Client: My target is an AraC-type arabinose-binding/dimerisation domain from a Bacteroidota protein: MQAKYNEATVNRPKGDRVIDAPFVQIDVEKYSRQLKKEPAWEKSDRNSITVFKTVGFTMVIMRLHKDASMNNSVDGLLTIQVLEGSIECMVGSKTTTVEKNQLVTLHPEVVHTIRAREDSLLLLTNNIAI

My starting nanobody is: EVQLLESGGGLVQPGGSLRLSCAASGRTYDINVMAWFRQAPGKERELVSEIWSRGTTNYADSVKGRFTISRDNSKNTLYLQMNSLKPEDTAVYYCNAIPDNYLKKKPYWGQGTLVTVSS

In silico complex, binder last:
Amino acid sequence: MQAKYNEATVNRPKGDRVIDAPFVQIDVEKYSRQLKKEPAWEKSDRNSITVFKTVGFTMVIMRLHKDASMNNSVDGLLTIQVLEGSIECMVGSKTTTVEKNQLVTLHPEVVHTIRAREDSLLLLTNNIAI
Amino acid sequence: EVQLLESGGGLVQPGGSLRLSCAASGRTYDINVMAWFRQAPGKERELVSEIWSRGTTNYADSVKGRFTISRDNSKNTLYLQMNSLKPEDTAVYYCNAIPDNYLKKKPYWGQGTLVTVSS
Repeated sequence: MQAKYNEATVNRPKGDRVIDAPFVQIDVEKYSRQLKKEPAWEKSDRNSITVFKTVGFTMVIMRLHKDASMNNSVDGLLTIQVLEGSIECMVGSKTTTVEKNQLVTLHPEVVHTIRAREDSLLLLTNNIAI
Repeated sequence: EVQLLESGGGLVQPGGSLRLSCAASGRTYDINVMAWFRQAPGKERELVSEIWSRGTTNYADSVKGRFTISRDNSKNTLYLQMNSLKPEDTAVYYCNAIPDNYLKKKPYWGQGTLVTVSS
């Protein structure tokens, strides 16, 4: 299996990051610091980076400013883990607070809203059955 | 899904003004950056201006001081005010929206609106 590298985005040039290989080490602290230093952090209520992506599996590290909000549903089994700060997760009329070292799982197509209660760092995975 | 619909293009004389609009619909809450691109005949598509979710703007050197990008979040509408138009501004103008929504969804594009600056 040949290593695969990131594509260019508005935030980042092509090719500096291995995103798929037989073995990939992911230094979460490194990416956490990088996300704070990039211009997007000051220009937006969020910044995120894909740290691993293969067929049927995607892993993202995301920073949110306080009060940043997202409404979503995804086509796989989604996990959202809070590494720093805290968020609210709303599904239908139910709201759950997710604190540091807690996480939620969401089945495919479950509509949810998250809102950062404070500046937060999240680890997200999406698993699609293949 | 996000749909983008541009309007406001047309024929204008040099020195004139136009205001482009881009109506966004669907899952617009996740849009981190909105932008205008343009493509003149025989040239590559180029960035004209962008606006980030916290209001920071950026402009191509060729349009600084003449064009103003803005966004009305209550109407989910992106604008480009184009003043002091020149023949070199003739192009199809495209609305672009880039989400930051967990999984780095691909950019959305409108169908474009033609701006012709000619005597």

What is the site like?

Consultant: Target strands supply hydrophobic residues such as Val60, Leu78, Ile114 and Leu124, alongside a polar stretch from Lys43 to Arg46. Numbering is sequential along each chain, not by an antibody scheme. Every structure and binding change here is computed, not observed.

Client: Does D30N/L103F reduce binding to the target?

Consultant: No, it greatly increases predicted binding, and this variant becomes the incumbent. In the binder's CDR3, Phe103 keeps leucine's contacts with target Thr58, Val74 and Asn126 and adds Val60, Leu78, Leu124 and Thr125, probably filling a hydrophobic pocket better. In CDR1, where Asp30 only grazed the target, Asn30 hydrogen-bonds to Arg46 and Asn71. Either mutation could be responsible.

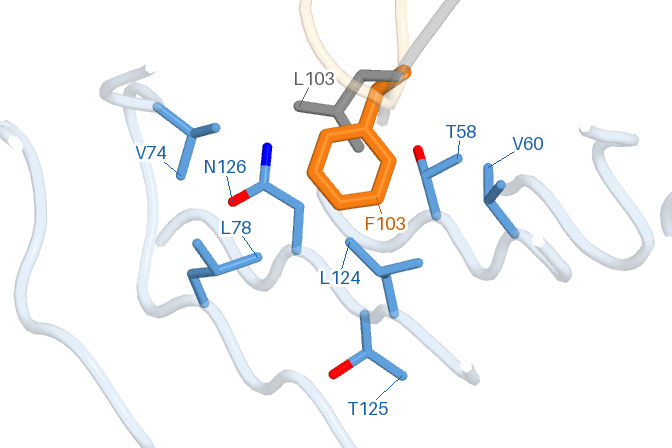
L103F, with the old side chain gray, the new one orange, and target residues including Val60, Leu78 and Leu124 blue. These views use one predicted model apiece and draw its polar contacts as dashes; the text follows the consensus of the predictions, so the two can differ.

Client: Evaluate Y29T/W52Y/R54L/Y102L: better binder, worse binder, or equivalent?

Consultant: A much worse binder, by prediction, with no reliable pose. The incumbent's Tyr102 nestles among target Met70, Leu78, Ile114 and Leu124 and hydrogen-bonds to His112, which leucine's side chain cannot do. Its Tyr29 contacts target Asn71, and its Trp52 and Arg54 cover Lys43, so several supports change together.

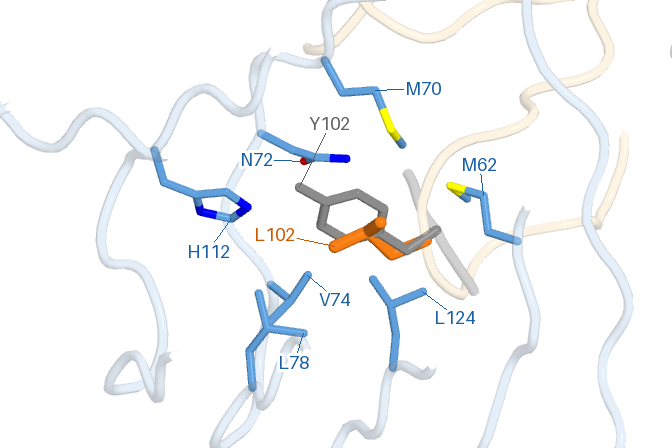
Y102L beside target Met70, Leu78, His112 and Leu124.

Client: I'm thinking about N32E/E50W/T56Q/F103W for the binder. Worth it?

Consultant: Probably not; binding is predicted to fall sharply, and the pose is uncertain. Tryptophan may be too bulky for Phe103's pocket. But binder Asn32, which bonds to target Ser44, changes too, as do positions 50 and 56 near target Lys43.

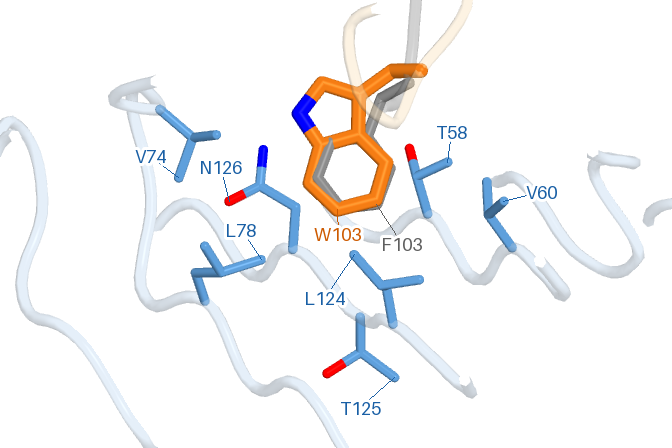
F103W beside target Thr58, Val60, Val74 and Leu78.

Client: Could D100S/N101G/K105D give the binder a tighter hold on the target?

Consultant: No, a far looser hold is predicted. Binder Ser100 replaces a salt bridge to target Arg46 with hydrogen bonds, and Asp105 loses lysine's bond to target Ser48. Binder position 101 makes little contact either way. The blame can't be divided.

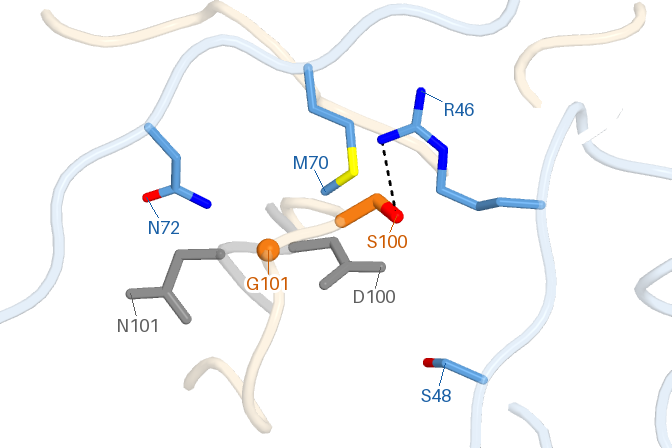
D100S/N101G near target Arg46, Ser48, Met70 and Asn72.

Client: Does R54K/D100K/Y102L make this binder a better binder?

Consultant: No, a much worse one in the model, without a dependable pose. The binder again gives up Tyr102's ring and hydroxyl, alters Arg54 beside target Lys43, and puts a lysine where Asp100 paired with target Arg46, which may cause repulsion.

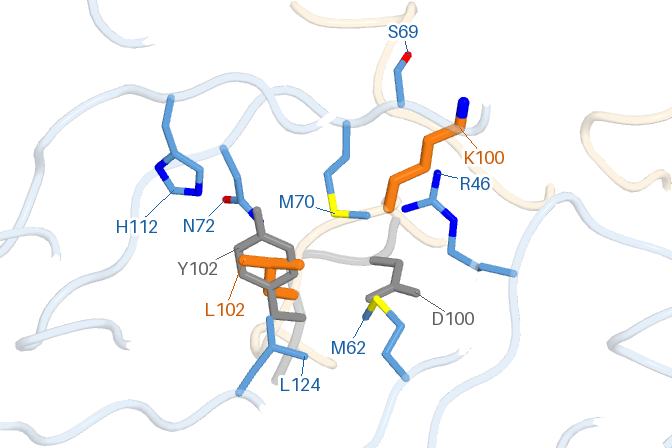
Y102L/D100K near target Arg46, Met70, His112 and Leu124.

Client: Does R54L/T56N/I98T/N101S reduce binding?

Consultant: No, predicted binding holds, and the incumbent stays. Binder Leu54 loses target Asp45 and His65 but keeps the backbone hydrogen bond to Lys43, suggesting arginine is dispensable here. Binder Asn56 and Thr98 retain their predecessors' contacts with target Lys43 and Val10, while Ser101 remains marginal.

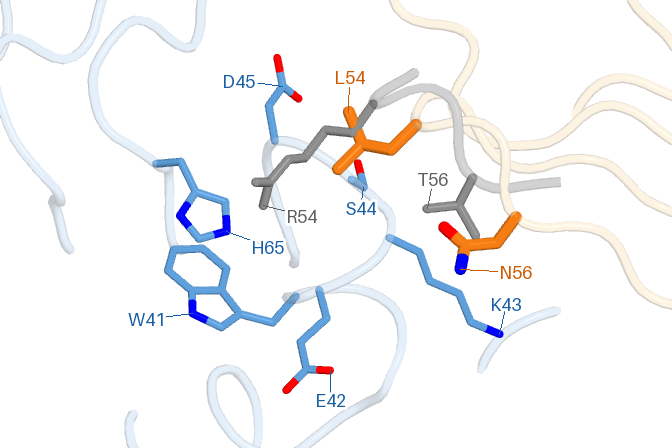
R54L/T56N beside target Lys43, Ser44, Asp45 and His65.

Client: Evaluate Y29K/W52M/R54S: better, worse, or equivalent?

Consultant: Much worse, the model predicts, and no convincing pose emerges. The binder loses Tyr29's ring against target Asn71 and trades Trp52 and Arg54 for smaller residues. Stripping both CDR2 side chains may leave too little surface against target Lys43 and Ser44.

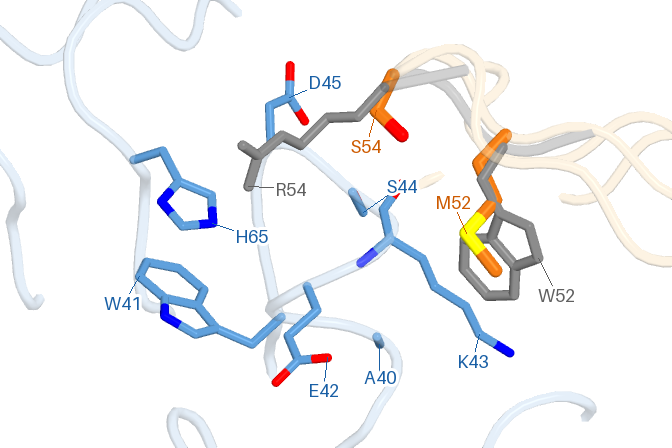
R54S/W52M laid onto the earlier design's pose, near target Lys43, Ser44 and His65.

Client: I'm considering Y29D/N101G. Worth it?

Consultant: Probably not; binding is predicted to fall. Binder Asp29 only brushes target Asn71, where tyrosine packed, and Gly101 adds little. Neighbouring Asn30 loses its contacts with target Arg46 and Met70, so CDR1 may sit less well in this combination.

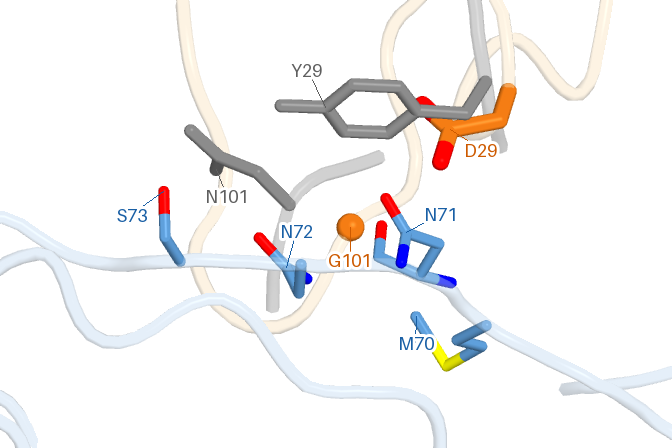
N101G/Y29D near target Met70, Asn71 and Asn72.

Client: Could T56V/K105D tighten the hold?

Consultant: No, the modelled hold is looser. Binder Val56 lies against target Lys43 as threonine did, while Asp105 gives up the bond to target Ser48. K105D has now appeared in two weaker variants, though never alone.

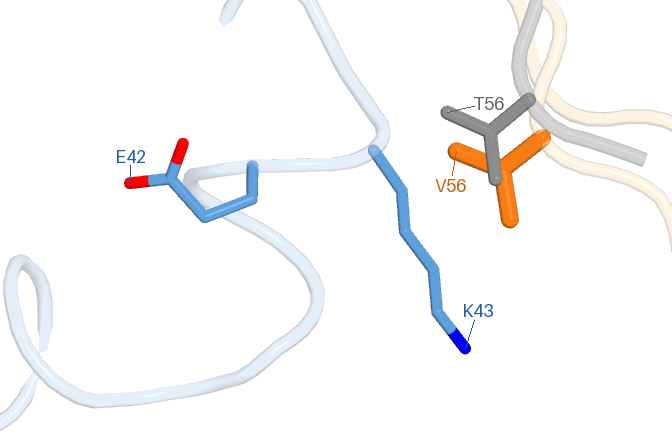
T56V beside target Glu42 and Lys43.

Client: Does N32D/P99R/K106T make it a better binder?

Consultant: Yes, it does in the prediction, and this is the new incumbent. Binder Asp32 keeps asparagine's hydrogen bond to target Ser44 and adds a salt bridge to Arg46. That charge pairing is the likeliest cause, since binder positions 99 and 106 make no lasting contact before or after, though they could affect loop shape.

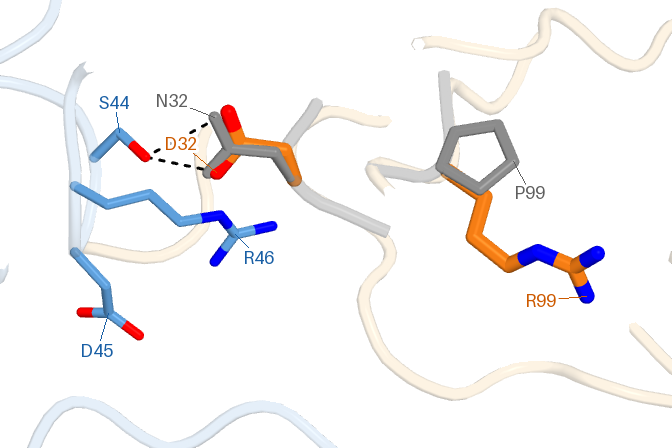
N32D/P99R with target Ser44, Asp45 and Arg46.

Client: Does R54L/Y102H reduce binding?

Consultant: Yes, it greatly reduces predicted binding. Binder His102 keeps the bond to target His112 but no longer packs against it, and Asp32's salt bridge disappears. Leu54 keeps its backbone bond to target Lys43 and was tolerated earlier, so I suspect the smaller, more polar ring at 102.

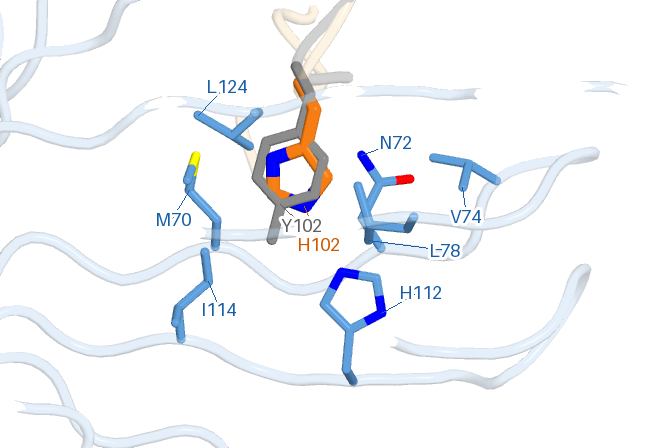
Y102H among target Met70, Leu78, His112 and Ile114.

Client: Evaluate Y29D/T56I/D100S/N101G: better, worse, or equivalent?

Consultant: Equivalent, as modelled, so the incumbent stands. Binder Ser100 gives up a salt bridge to target Arg46, and Gly101 eases away from Asn72. Binder Asp29 and Arg99 gain hydrogen bonds to the backbone of target Asn71, perhaps compensating. Ile56 preserves the contact with target Lys43.

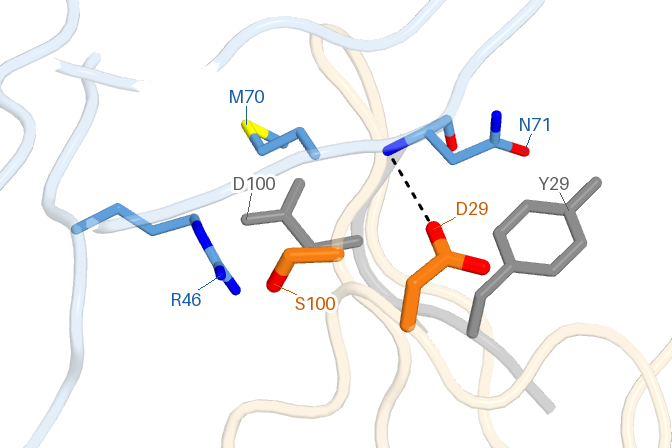
D100S/Y29D near target Arg46, Met70 and Asn71.

Client: I'm thinking about R27Y/D100P/Y102N. Worth it?

Consultant: Probably not; a steep fall is predicted, with no trustworthy pose. Binder Arg27 has no stable contact to lose. However, Asn102 is small and polar for tyrosine's hydrophobic surroundings, and Pro100 removes a charge beside target Arg46 while constraining CDR3.

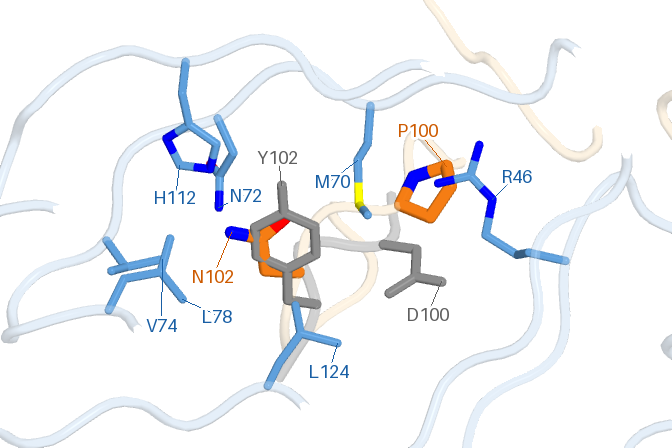
Y102N/D100P near target Arg46, Met70, Leu78 and His112.

Client: Could R27T/Y29D/D100S/N101G give a tighter hold?

Consultant: Yes, a tighter hold is predicted, making this the incumbent. Binder Asp29 rests on target Ser69 instead of Asn71, while Ser100 and Gly101 largely withdraw from Arg46 and Asn72. Binder Asn30, Ser53 and Arg99 gain hydrogen bonds to target Asn72, Lys43 and Asn71, respectively. The earlier equivalent variant differs only in having Arg27 and Ile56. Thr27 merely skims target Asn71, so any benefit from it is probably indirect.

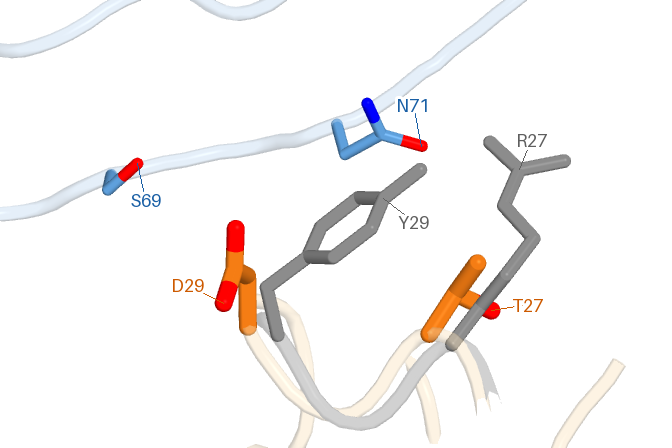
Y29D/R27T near target Ser69 and Asn71, with the old binder laid onto the new pose.

Client: Does D29Y/S53A/F103L/K105N make it a better binder?

Consultant: No, a far worse one is predicted. Binder Leu103 reaches only target Thr58 and Asn126, abandoning the hydrophobic residues phenylalanine touched, which is plausibly the main cost. Binder Ala53 also loses serine's bond to target Asp45, Tyr29 returns to Asn71, and Asn105 drops a faint contact with Asn11.

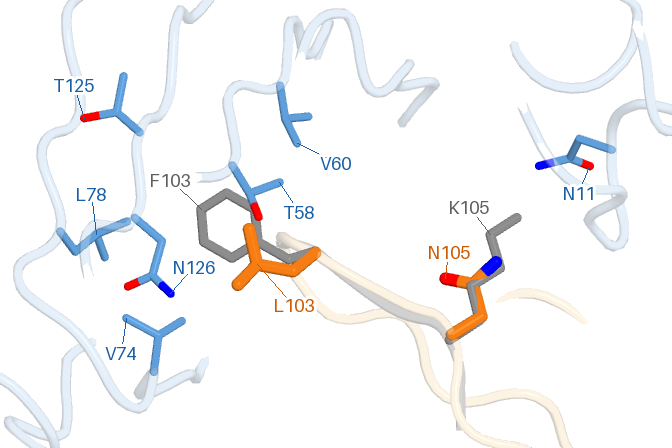
F103L/K105N with target Asn11, Thr58, Val60, Leu78 and Asn126.

Client: Does T27R/D32N/T56V/K104D reduce binding?

Consultant: Yes, it reduces predicted binding. Binder Asn32 keeps the bond to target Ser44 but loses the salt bridge to Arg46, consistent with that charge mattering. Contacts at binder positions 27, 56 and 104 hardly change, though those mutations may contribute.

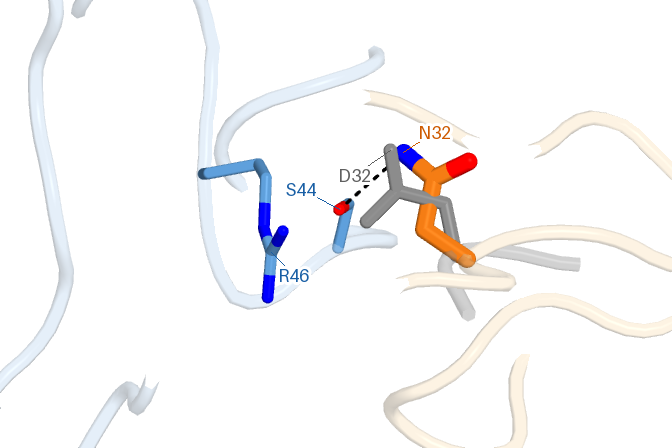
D32N beside target Ser44 and Arg46.

Client: Evaluate W52R/R99K/Y102Q: better, worse, or equivalent?

Consultant: Much worse, by prediction. Binder Gln102 still bonds to target His112 but loses Leu78, Ile80 and Ile114, suggesting the bond cannot substitute for the ring's packing. Binder Lys99 loses arginine's bond to target Asn71, and Arg52 still touches target Lys43 but brings a like charge.

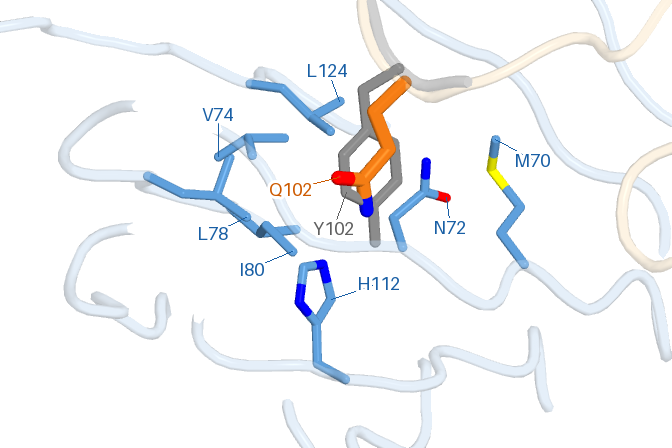
Y102Q among target Leu78, Ile80, His112 and Leu124.

Client: Which design comes out best overall?

Consultant: The one combining D30N/L103F, N32D/P99R/K106T and R27T/Y29D/D100S/N101G. It has a confidently modelled interface and is predicted to bind far better than the start: EVQLLESGGGLVQPGGSLRLSCAASGTTDNIDVMAWFRQAPGKERELVSEIWSRGTTNYADSVKGRFTISRDNSKNTLYLQMNSLKPEDTAVYYCNAIRSGYFKKTPYWGQGTLVTVSS

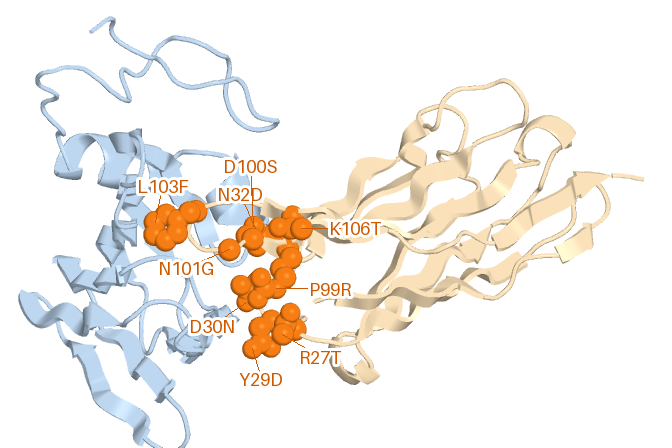
The final complex, target pale blue and binder pale orange, with side chains that differ from the start as orange spheres.

Client: So what does this target want from a binder?

Consultant: The predictions favor adjacent aromatics in CDR3: Tyr102, packing on target Leu78, Ile80 and Ile114 while bonding to His112, and Phe103, against Val60, Val74 and Leu124. In CDR1 they favor an acidic residue at 32 for target Arg46, and Asn30 for hydrogen bonds to Asn71 and Asn72. In CDR2, Trp52 covers target Lys43, while the backbone at 53 and 54 bonds to it. Binder positions 54, 56, 100 and 101 accept some substitutions, depending on context.

The predictions discourage smaller residues at 102, leucine or tryptophan at 103, replacing Trp52, neutralising Asp32 and putting aspartate at 105. Every variant carried several mutations, so each of these preferences is an inference.